Residue swaps in a minibinder against a DUF3601 domain-containing protein

The target is a DUF3601 domain-containing protein from Sphingobacteriales, possibly a single domain of it. The binding site spans several strands, a helix and nearby loops, which a 92-residue minibinder faces mainly with its second and third helices. All structures and outcomes here are computed, and none comes from an experiment.

Target sequence: MDHETPLMHEAKAWIKRKNGTGEIIRIVQEYQPGDKIKCFKLYTAFEDDADYLGRILFDTENYWIYDGEILTVDEQEQLAQFIINHAERV

Starting binder sequence: SRLMRLLEELANNIHDMDPFNRHQIGMVIDSLREAAEGAHSPQGMREFLDMSRKVIEYLQWFIKEFPDLSQKNREILQKIIEVDKEIIAANQ

A model of the two together, with the target as the first chain:
């Protein structure tokens, strides 16, 4: 059974940057069956101009770390909270 | 403006969304209003057009992701997308 689609692993979060402006971050969960660690890659919104922003890694208890250099701690927290809340809704 | 009226209409109707979605849409409304208020210079206009493009992409995703949105909210979001597209086209 191979009905998993890439679109079900992609979400878009609206976050507030440190300068107060809104930004869309495209969040892509990699397909990794059996992994204990969930990896979410982060990109700017526009696909043909997308910049890679790093990744957020969750353990089985929803503790997380950010693997990257670009996002502030506040931006990381917004994205991590979005991922937690979005996964509960899907 | 037509955009501002649509954003006000959306703000008055998002209570039917769950709290998480209401928060996300609230941030979209605020960001677009702020960008529109700043569109008094060439740079402000460029930032507003950039924000409008972001809002279009986000709302298109949002409508697809939550097909159980009320018909009223779905229609308002679709109209915002259309108005943002018109604004971008008029300023290219």
């Amino acid at each position: 059974m191979d009905h998993e689609t890439p679109l079900m692993h992609e979400a878009k979060a609206w976050i507030k940057r440190k300068n107060g402006t809104g930004e869309i971050i495209r969040i892509v969960q990699e397909y990794q069956p059996g992994d204990k660690i969930k990896c979410f890659k982060l990109y700017t919104a526009f696909e043909d101009d997308a910049d890679y922003l790093g990744r957020i890694l969750f353990d089985t208890e929803n503790y997380w770390i950010y693997d990257g250099e670009i996002l502030t701690v506040d931006e990381q927290e917004q994205l991590a909270q979005f991922i937690i809340n979005h996964a509960e809704r899907v | 403006s037509r955009l501002m009226r649509l954003l006000e209409e959306l703000a008055n109707n998002i209570h039917d969304m769950d709290p998480f979605n209401r928060h996300q849409i609230g941030m979209v409304i605020d960001s677009l209003r702020e960008a529109a208020e700043g569109a008094h210079s060439p740079q402000g206009m460029r930032e507003f057009l950039d924000m409008s493009r972001k809002v279009i992409e986000y709302l298109q995703w949002f409508i697809k992701e939550f097909p159980d949105l009320s018909q009223k909210n779905r229609e308002i979001l679709q109209k915002i997308i259309e108005v943002d597209k018109e604004i971008i086209a008029a300023n290219q």

Each mutant is built on and compared with the template, meaning the best design so far. Swaps are always in the binder.

The first mutant changes valine 28 to arginine, at a second-helix position resting against target Trp14. Predicted binding is greatly reduced. No reliable bound arrangement emerges, probably because a long, charged side chain fits poorly against the indole ring.

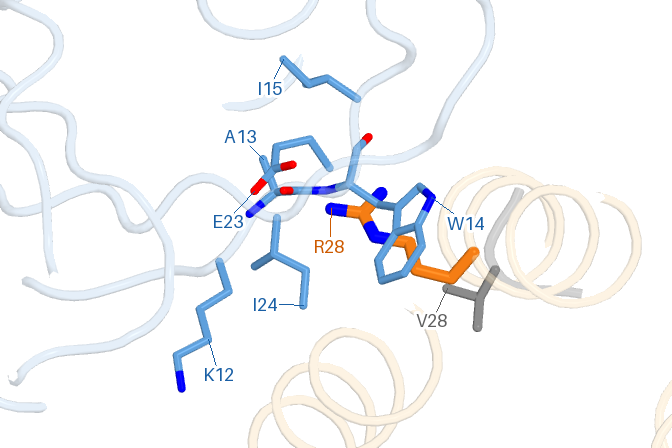
Valine 28 to arginine, overlaid on the earlier pose near target Trp14, with the old side chain gray, the new one orange and target residues blue. Here and below, any dashes link polar atoms that lie close in one sampled model; the text follows the consensus of the predictions, so the two can differ.

The next mutant pairs phenylalanine 20 to leucine with lysine 54 to histidine. Phe20, in the second helix, touches target Phe82, Asn85 and Arg89; Lys54, in the third, touches target Trp14, Ile24 and Phe46 and forms a salt bridge with Glu23. Predicted binding is essentially unchanged. Leu20 keeps the old partners and adds target His86, while His54 loses Trp14 and Glu23. The swaps may both be harmless or may offset each other, and neither is kept.

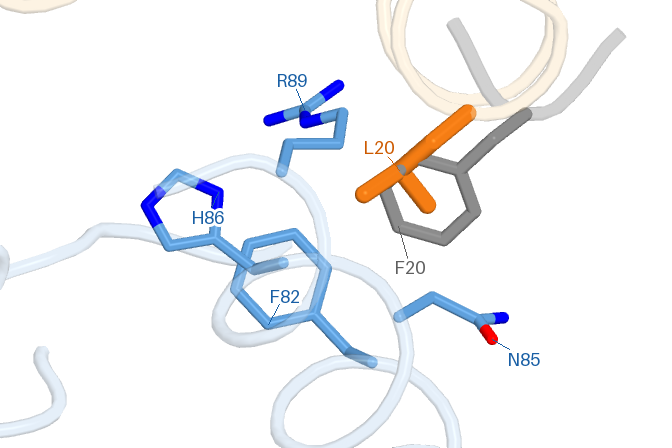
Phenylalanine 20 to leucine, with target Phe82, Asn85, His86 and Arg89.

Swapping phenylalanine 66 to glutamate alters a loop residue lying against target Arg89. The mutant ranks about level with the template, which stays. Glu66 forms a salt bridge with Arg89, perhaps balancing the loss of binder Trp61's packing and binder Glu65's hydrogen bond at target His86.

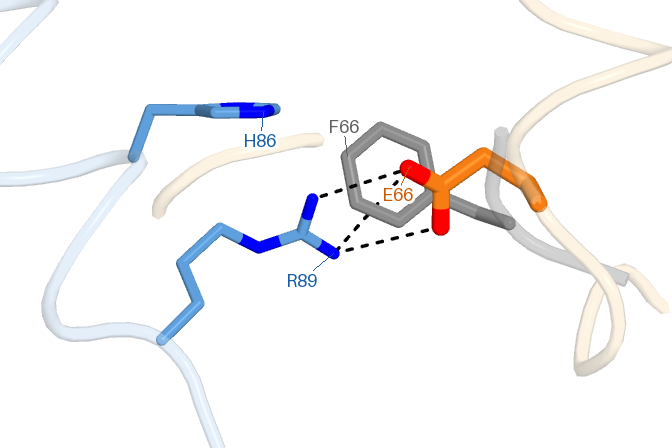
Phenylalanine 66 to glutamate, beside target His86 and Arg89.

In the third helix, tyrosine 58 to phenylalanine removes the hydroxyl from a ring touching target Lys12, Trp14 and Ile24. Predicted binding is greatly improved, and this mutant becomes the template. The ring keeps its partners, binder Glu57 reaches target Phe46, and binder Trp61 hydrogen-bonds to the backbone of target Glu10. This largely nonpolar spot plausibly penalizes burying a hydroxyl.

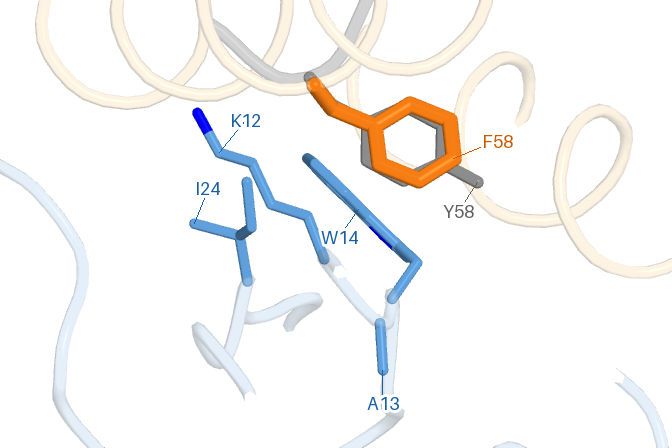
Tyrosine 58 to phenylalanine, among target Lys12, Ala13, Trp14 and Ile24.

Aspartate 18 to serine replaces a loop residue that forms a salt bridge with target Arg89. The mutant ranks lower. Ser18 makes no lasting contact with the target, suggesting that the charge pair is useful.

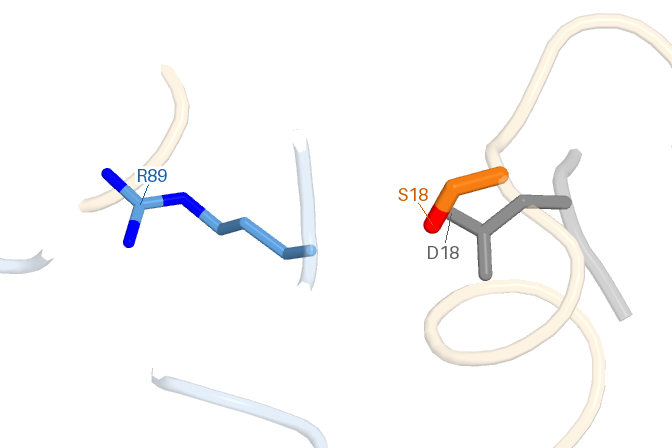
Aspartate 18 to serine, near target Arg89.

Serine 31 to glutamine lengthens a second-helix residue that both touches and hydrogen-bonds to target Trp14. The swap is predicted to diminish binding sharply. Gln31 still meets the ring but lacks the hydrogen bond, which may depend on serine's short reach.

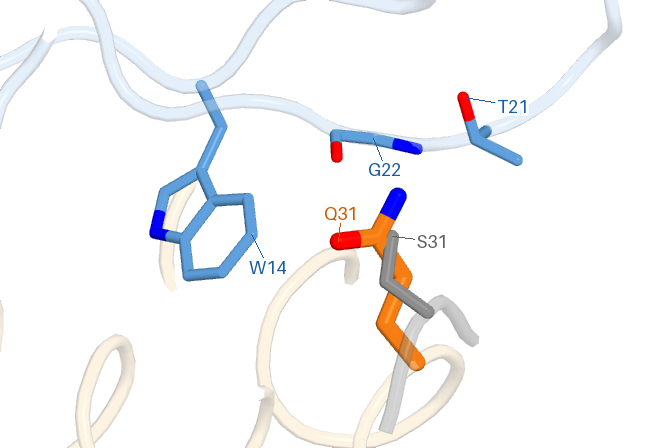
Serine 31 to glutamine, with target Trp14, Thr21 and Gly22.

Glutamate 65 to lysine reverses the charge of a third-helix residue that lies against target His86 and hydrogen-bonds to it. This mutant ranks far lower. Lys65 keeps only the packing, and the contacts recently gained by binder Glu57 and Trp61 disappear. Since the His86 hydrogen bond was lost earlier without net cost, placing a positive charge near this part of the target may be the larger problem.

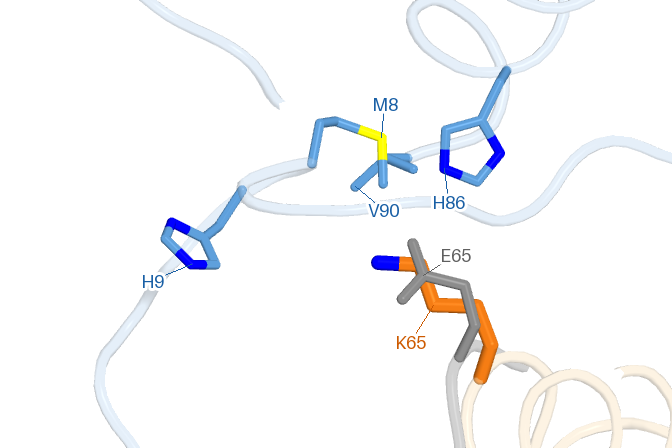
Glutamate 65 to lysine, near target Met8, His9, His86 and Val90.

Phenylalanine 20 to methionine replaces the ring resting on target Phe82, Asn85 and Arg89. Predicted binding is reduced. Met20 trades Arg89 for target His86, and binder Glu57 loses target Phe46. A flexible, unbranched chain may cover this patch less firmly.

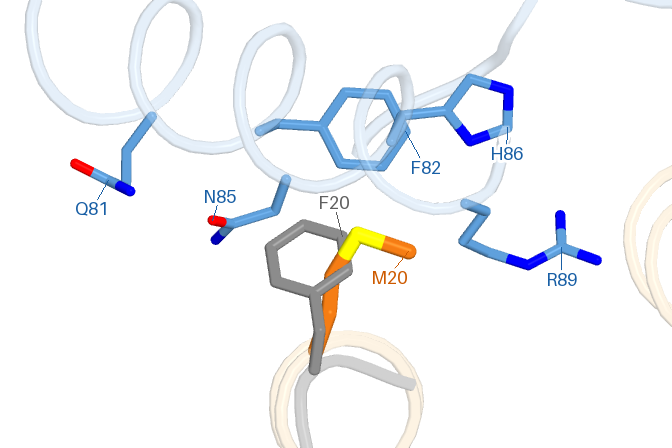
Phenylalanine 20 to methionine, with target Phe82, Asn85, His86 and Arg89.

Another mutant combines glutamate 34 to aspartate with lysine 54 to isoleucine. Glu34, in the second helix, only grazes target Gly20, whereas Lys54 engages target Trp14, Glu23, Ile24 and Phe46. The pair is predicted to diminish binding greatly. The binder has no dependable placement; a β-branched residue at position 54 may fit badly, but either swap could be responsible.

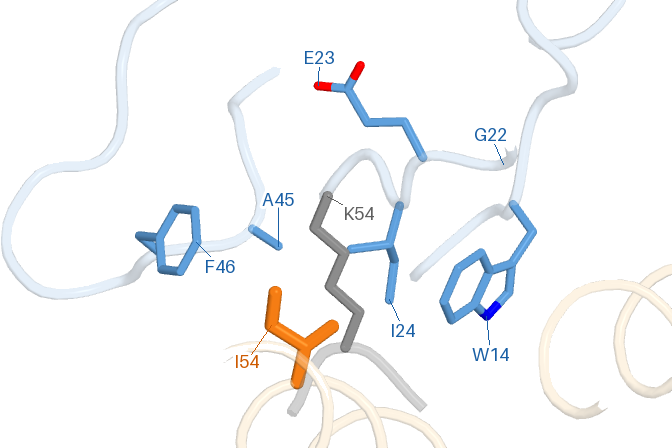
Lysine 54 to isoleucine, with target Trp14, Glu23, Ile24 and Phe46.

Glutamine 24 to methionine comes together with valine 55 to phenylalanine. Gln24, in the second helix, hydrogen-bonds to the backbone of target Trp14 and touches Phe82, while Val55 meets Trp14 from the third helix. The mutant ranks far below the template. No convincing complex forms, which could reflect the missing amide, crowding around the tryptophan, or both.

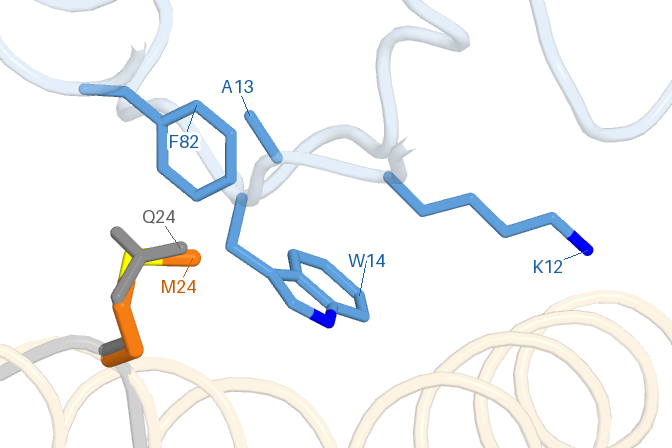
Glutamine 24 to methionine, near target Lys12, Ala13, Trp14 and Phe82.

Methionine 27 to glutamine changes another second-helix neighbor of target Trp14. Predicted binding is reduced. Gln27 merely brushes target Trp14 and Lys16, consistent with a polar amide covering the indole less well than a hydrophobic thioether.

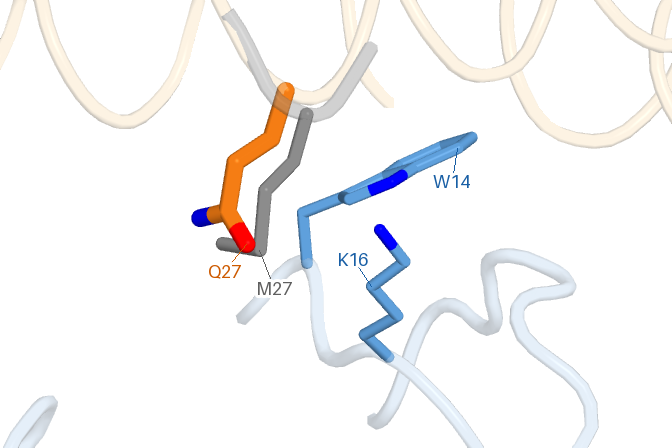
Methionine 27 to glutamine, beside target Trp14 and Lys16.

Glutamate 57 to tyrosine replaces a third-helix residue that touches target Lys12 and Phe46 and forms a salt bridge with that lysine. The swap is predicted to boost binding and joins Phe58 in the template. Tyr57 lies against target Lys12, Ile24, Ala45 and Phe46 and hydrogen-bonds to the Ala45 backbone. Among other shifts, binder Glu34 gains a salt bridge with target Lys16, while binder Trp61 loses target Glu10 and His86. The ring's broader packing probably outweighs the lost charge pair.

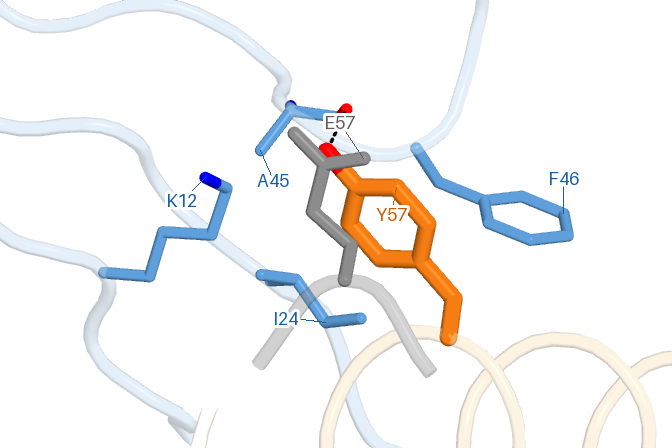
Glutamate 57 to tyrosine, among target Lys12, Ile24, Ala45 and Phe46.

Methionine 51 to serine and lysine 54 to glutamine both alter the third helix. Met51 touches target Trp14, Thr21 and Gly22; Lys54 now touches target Trp14 and Phe46, hydrogen-bonds to the Gly22 backbone and pairs with Glu23. Predicted binding is strongly reduced. Ser51 has no stable partner, and Gln54 exchanges the Gly22 and Glu23 links for packing and a backbone hydrogen bond at target Ile24. Binder Tyr57 also loses its bond to target Ala45, and binder Glu34 its salt bridge, so the cost may be spread across the interface.

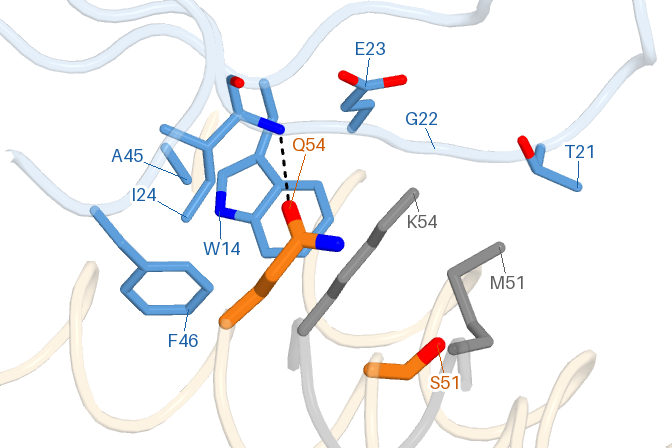
Methionine 51 to serine and lysine 54 to glutamine, with target Trp14, Gly22, Glu23 and Ile24.

Valine 28 to lysine and serine 31 to histidine change two residues against target Trp14, the serine also supplying a hydrogen bond. This mutant ranks far lower. Its position on the target is uncertain, and, as with the earlier swaps at these sites, larger side chains seem poorly accommodated.

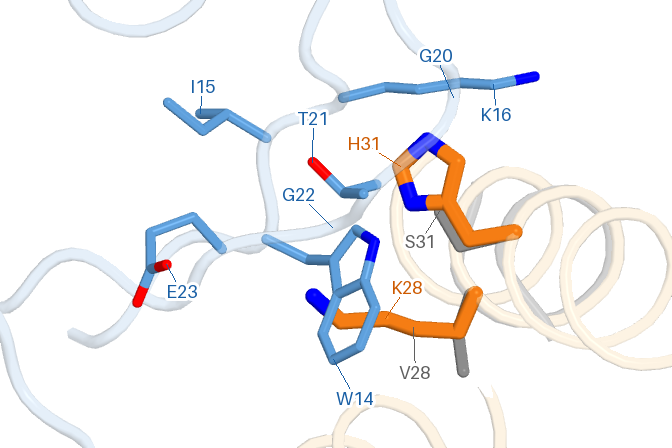
Valine 28 to lysine and serine 31 to histidine, overlaid on the earlier pose near target Trp14 and Lys16.

Aspartate 18 to arginine and glutamate 34 to tyrosine replace the acidic partners of target Arg89 and Lys16, respectively. Together they are predicted to diminish binding. Arg18 finds no steady partner, Tyr34 only skims target Thr21, and binder Ser31 loses target Trp14. The missing salt bridges are a likely cause, though their shares cannot be separated.

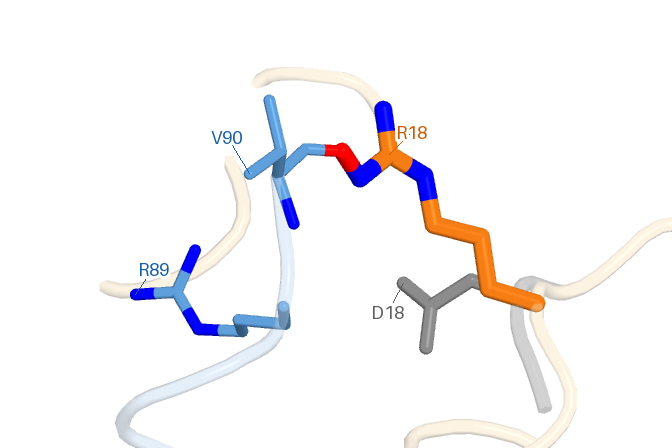
Aspartate 18 to arginine, near target Arg89 and Val90.

Phenylalanine 20 to leucine is next combined with methionine 51 to threonine. Phe20 now touches target Phe82, Asn85, His86 and Arg89, and Met51 touches target Trp14, Thr21 and Gly22. Predicted binding is improved, and both swaps enter the template. Leu20 keeps the same partners, Thr51 scarcely reaches Trp14, and binder Gln24 gains packing against that tryptophan. These contacts do not clearly explain the gain, and neither swap can be credited alone.

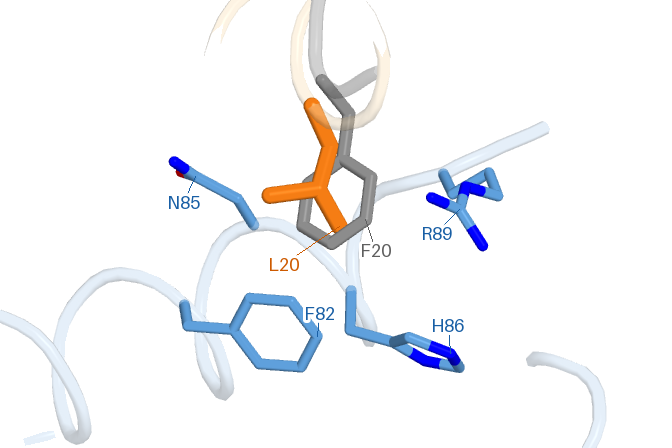
Phenylalanine 20 to leucine, beside target Phe82, Asn85, His86 and Arg89.

Leucine 20 to glutamate accompanies phenylalanine 66 to isoleucine. Both old residues touch target Arg89, and Leu20 also covers target Phe82, Asn85 and His86. The mutant ranks lower. Glu20 retains only Asn85 and Arg89, and Ile66 makes no persistent contact, pointing to lost nonpolar packing around the target helix.

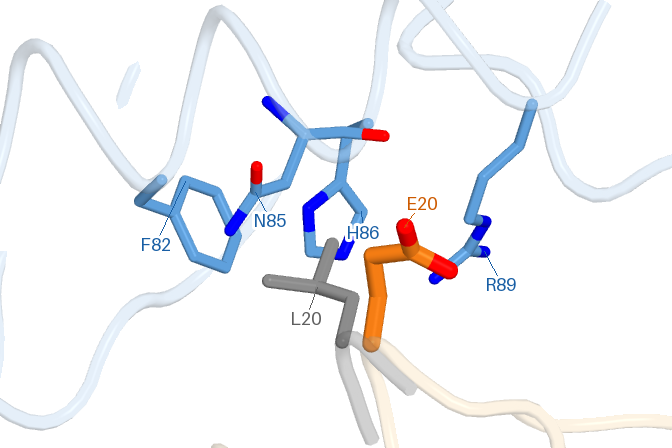
Leucine 20 to glutamate, with target Phe82, Asn85, His86 and Arg89.

Serine 31 to glutamate is paired with lysine 54 to tyrosine. Ser31 hydrogen-bonds to target Trp14, and Lys54 engages target Trp14, Gly22, Glu23 and Phe46. Predicted binding is greatly reduced. Glu31 pairs with target Lys16 and bonds to the Gly22 backbone, and Tyr54 lies against target Trp14, Ile24 and Phe46. These contacts apparently cannot make up for losing the original polar links at both positions and binder Tyr57's bond to target Ala45.

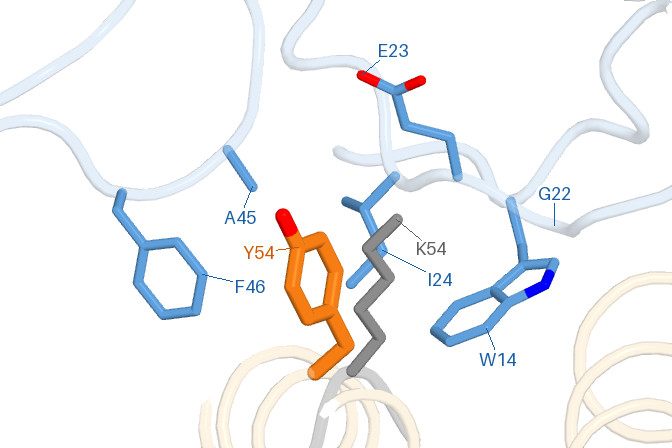
Lysine 54 to tyrosine, among target Trp14, Glu23, Ile24 and Phe46.

Aspartate 18 to arginine is also tried with glutamine 24 to isoleucine. Asp18 pairs with target Arg89, while Gln24 touches target Trp14 and Phe82 and bonds to the Trp14 backbone. The mutant ranks much lower. Arg18 has no lasting contact, Ile24 of the binder keeps only Phe82, and binder Lys54 loses its bond to target Gly22. Repulsion from Arg89 and removal of the amide probably both contribute.

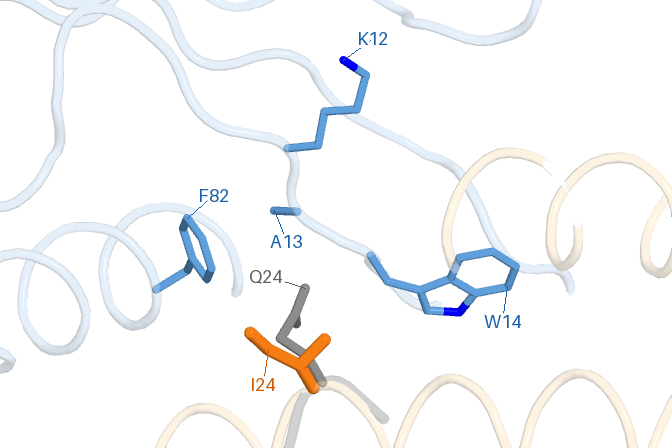
Glutamine 24 to isoleucine, near target Lys12, Ala13, Trp14 and Phe82.

The best design overall carries phenylalanine 20 to leucine, methionine 51 to threonine, glutamate 57 to tyrosine and tyrosine 58 to phenylalanine. It ranks far higher than the starting binder, and its interface is predicted with confidence.

Final binder sequence: SRLMRLLEELANNIHDMDPLNRHQIGMVIDSLREAAEGAHSPQGMREFLDTSRKVIYFLQWFIKEFPDLSQKNREILQKIIEVDKEIIAANQ

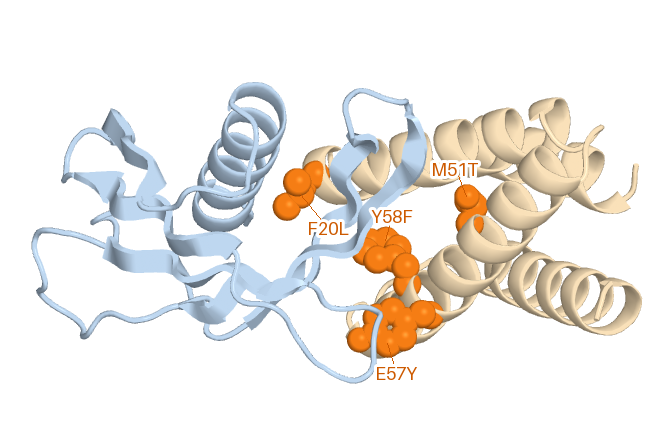
The final complex, with the target pale blue, the binder pale orange and side chains that differ from the start as orange spheres.

The predictions favor a binder that closely surrounds target Trp14, using hydrophobic Met27, compact Val28 and Val55, a small hydrogen-bonding Ser31, and the amide of Gln24 to reach the backbone. Beside this core they favor aromatic rings, with phenylalanine at binder position 58 against target Lys12, Trp14 and Ile24, and tyrosine at 57 extending to target Ala45 and Phe46. The target helix is best covered by leucine or phenylalanine at binder position 20, and threonine suits position 51 at least when that leucine is present. In the preferred design, binder Asp18, Glu34 and Lys54 complement target Arg89, Lys16 and Glu23, although only Asp18 is tested alone, and histidine at 54 is tolerated alongside Leu20.

The predictions disfavor long or charged residues at binder positions 28 and 31, a polar amide at 27, loss of the acid at 18 and lysine at 65. On the weaker evidence of paired swaps, they also disfavor an acid at 20, nonpolar replacements at 24 and a bulky ring at 55.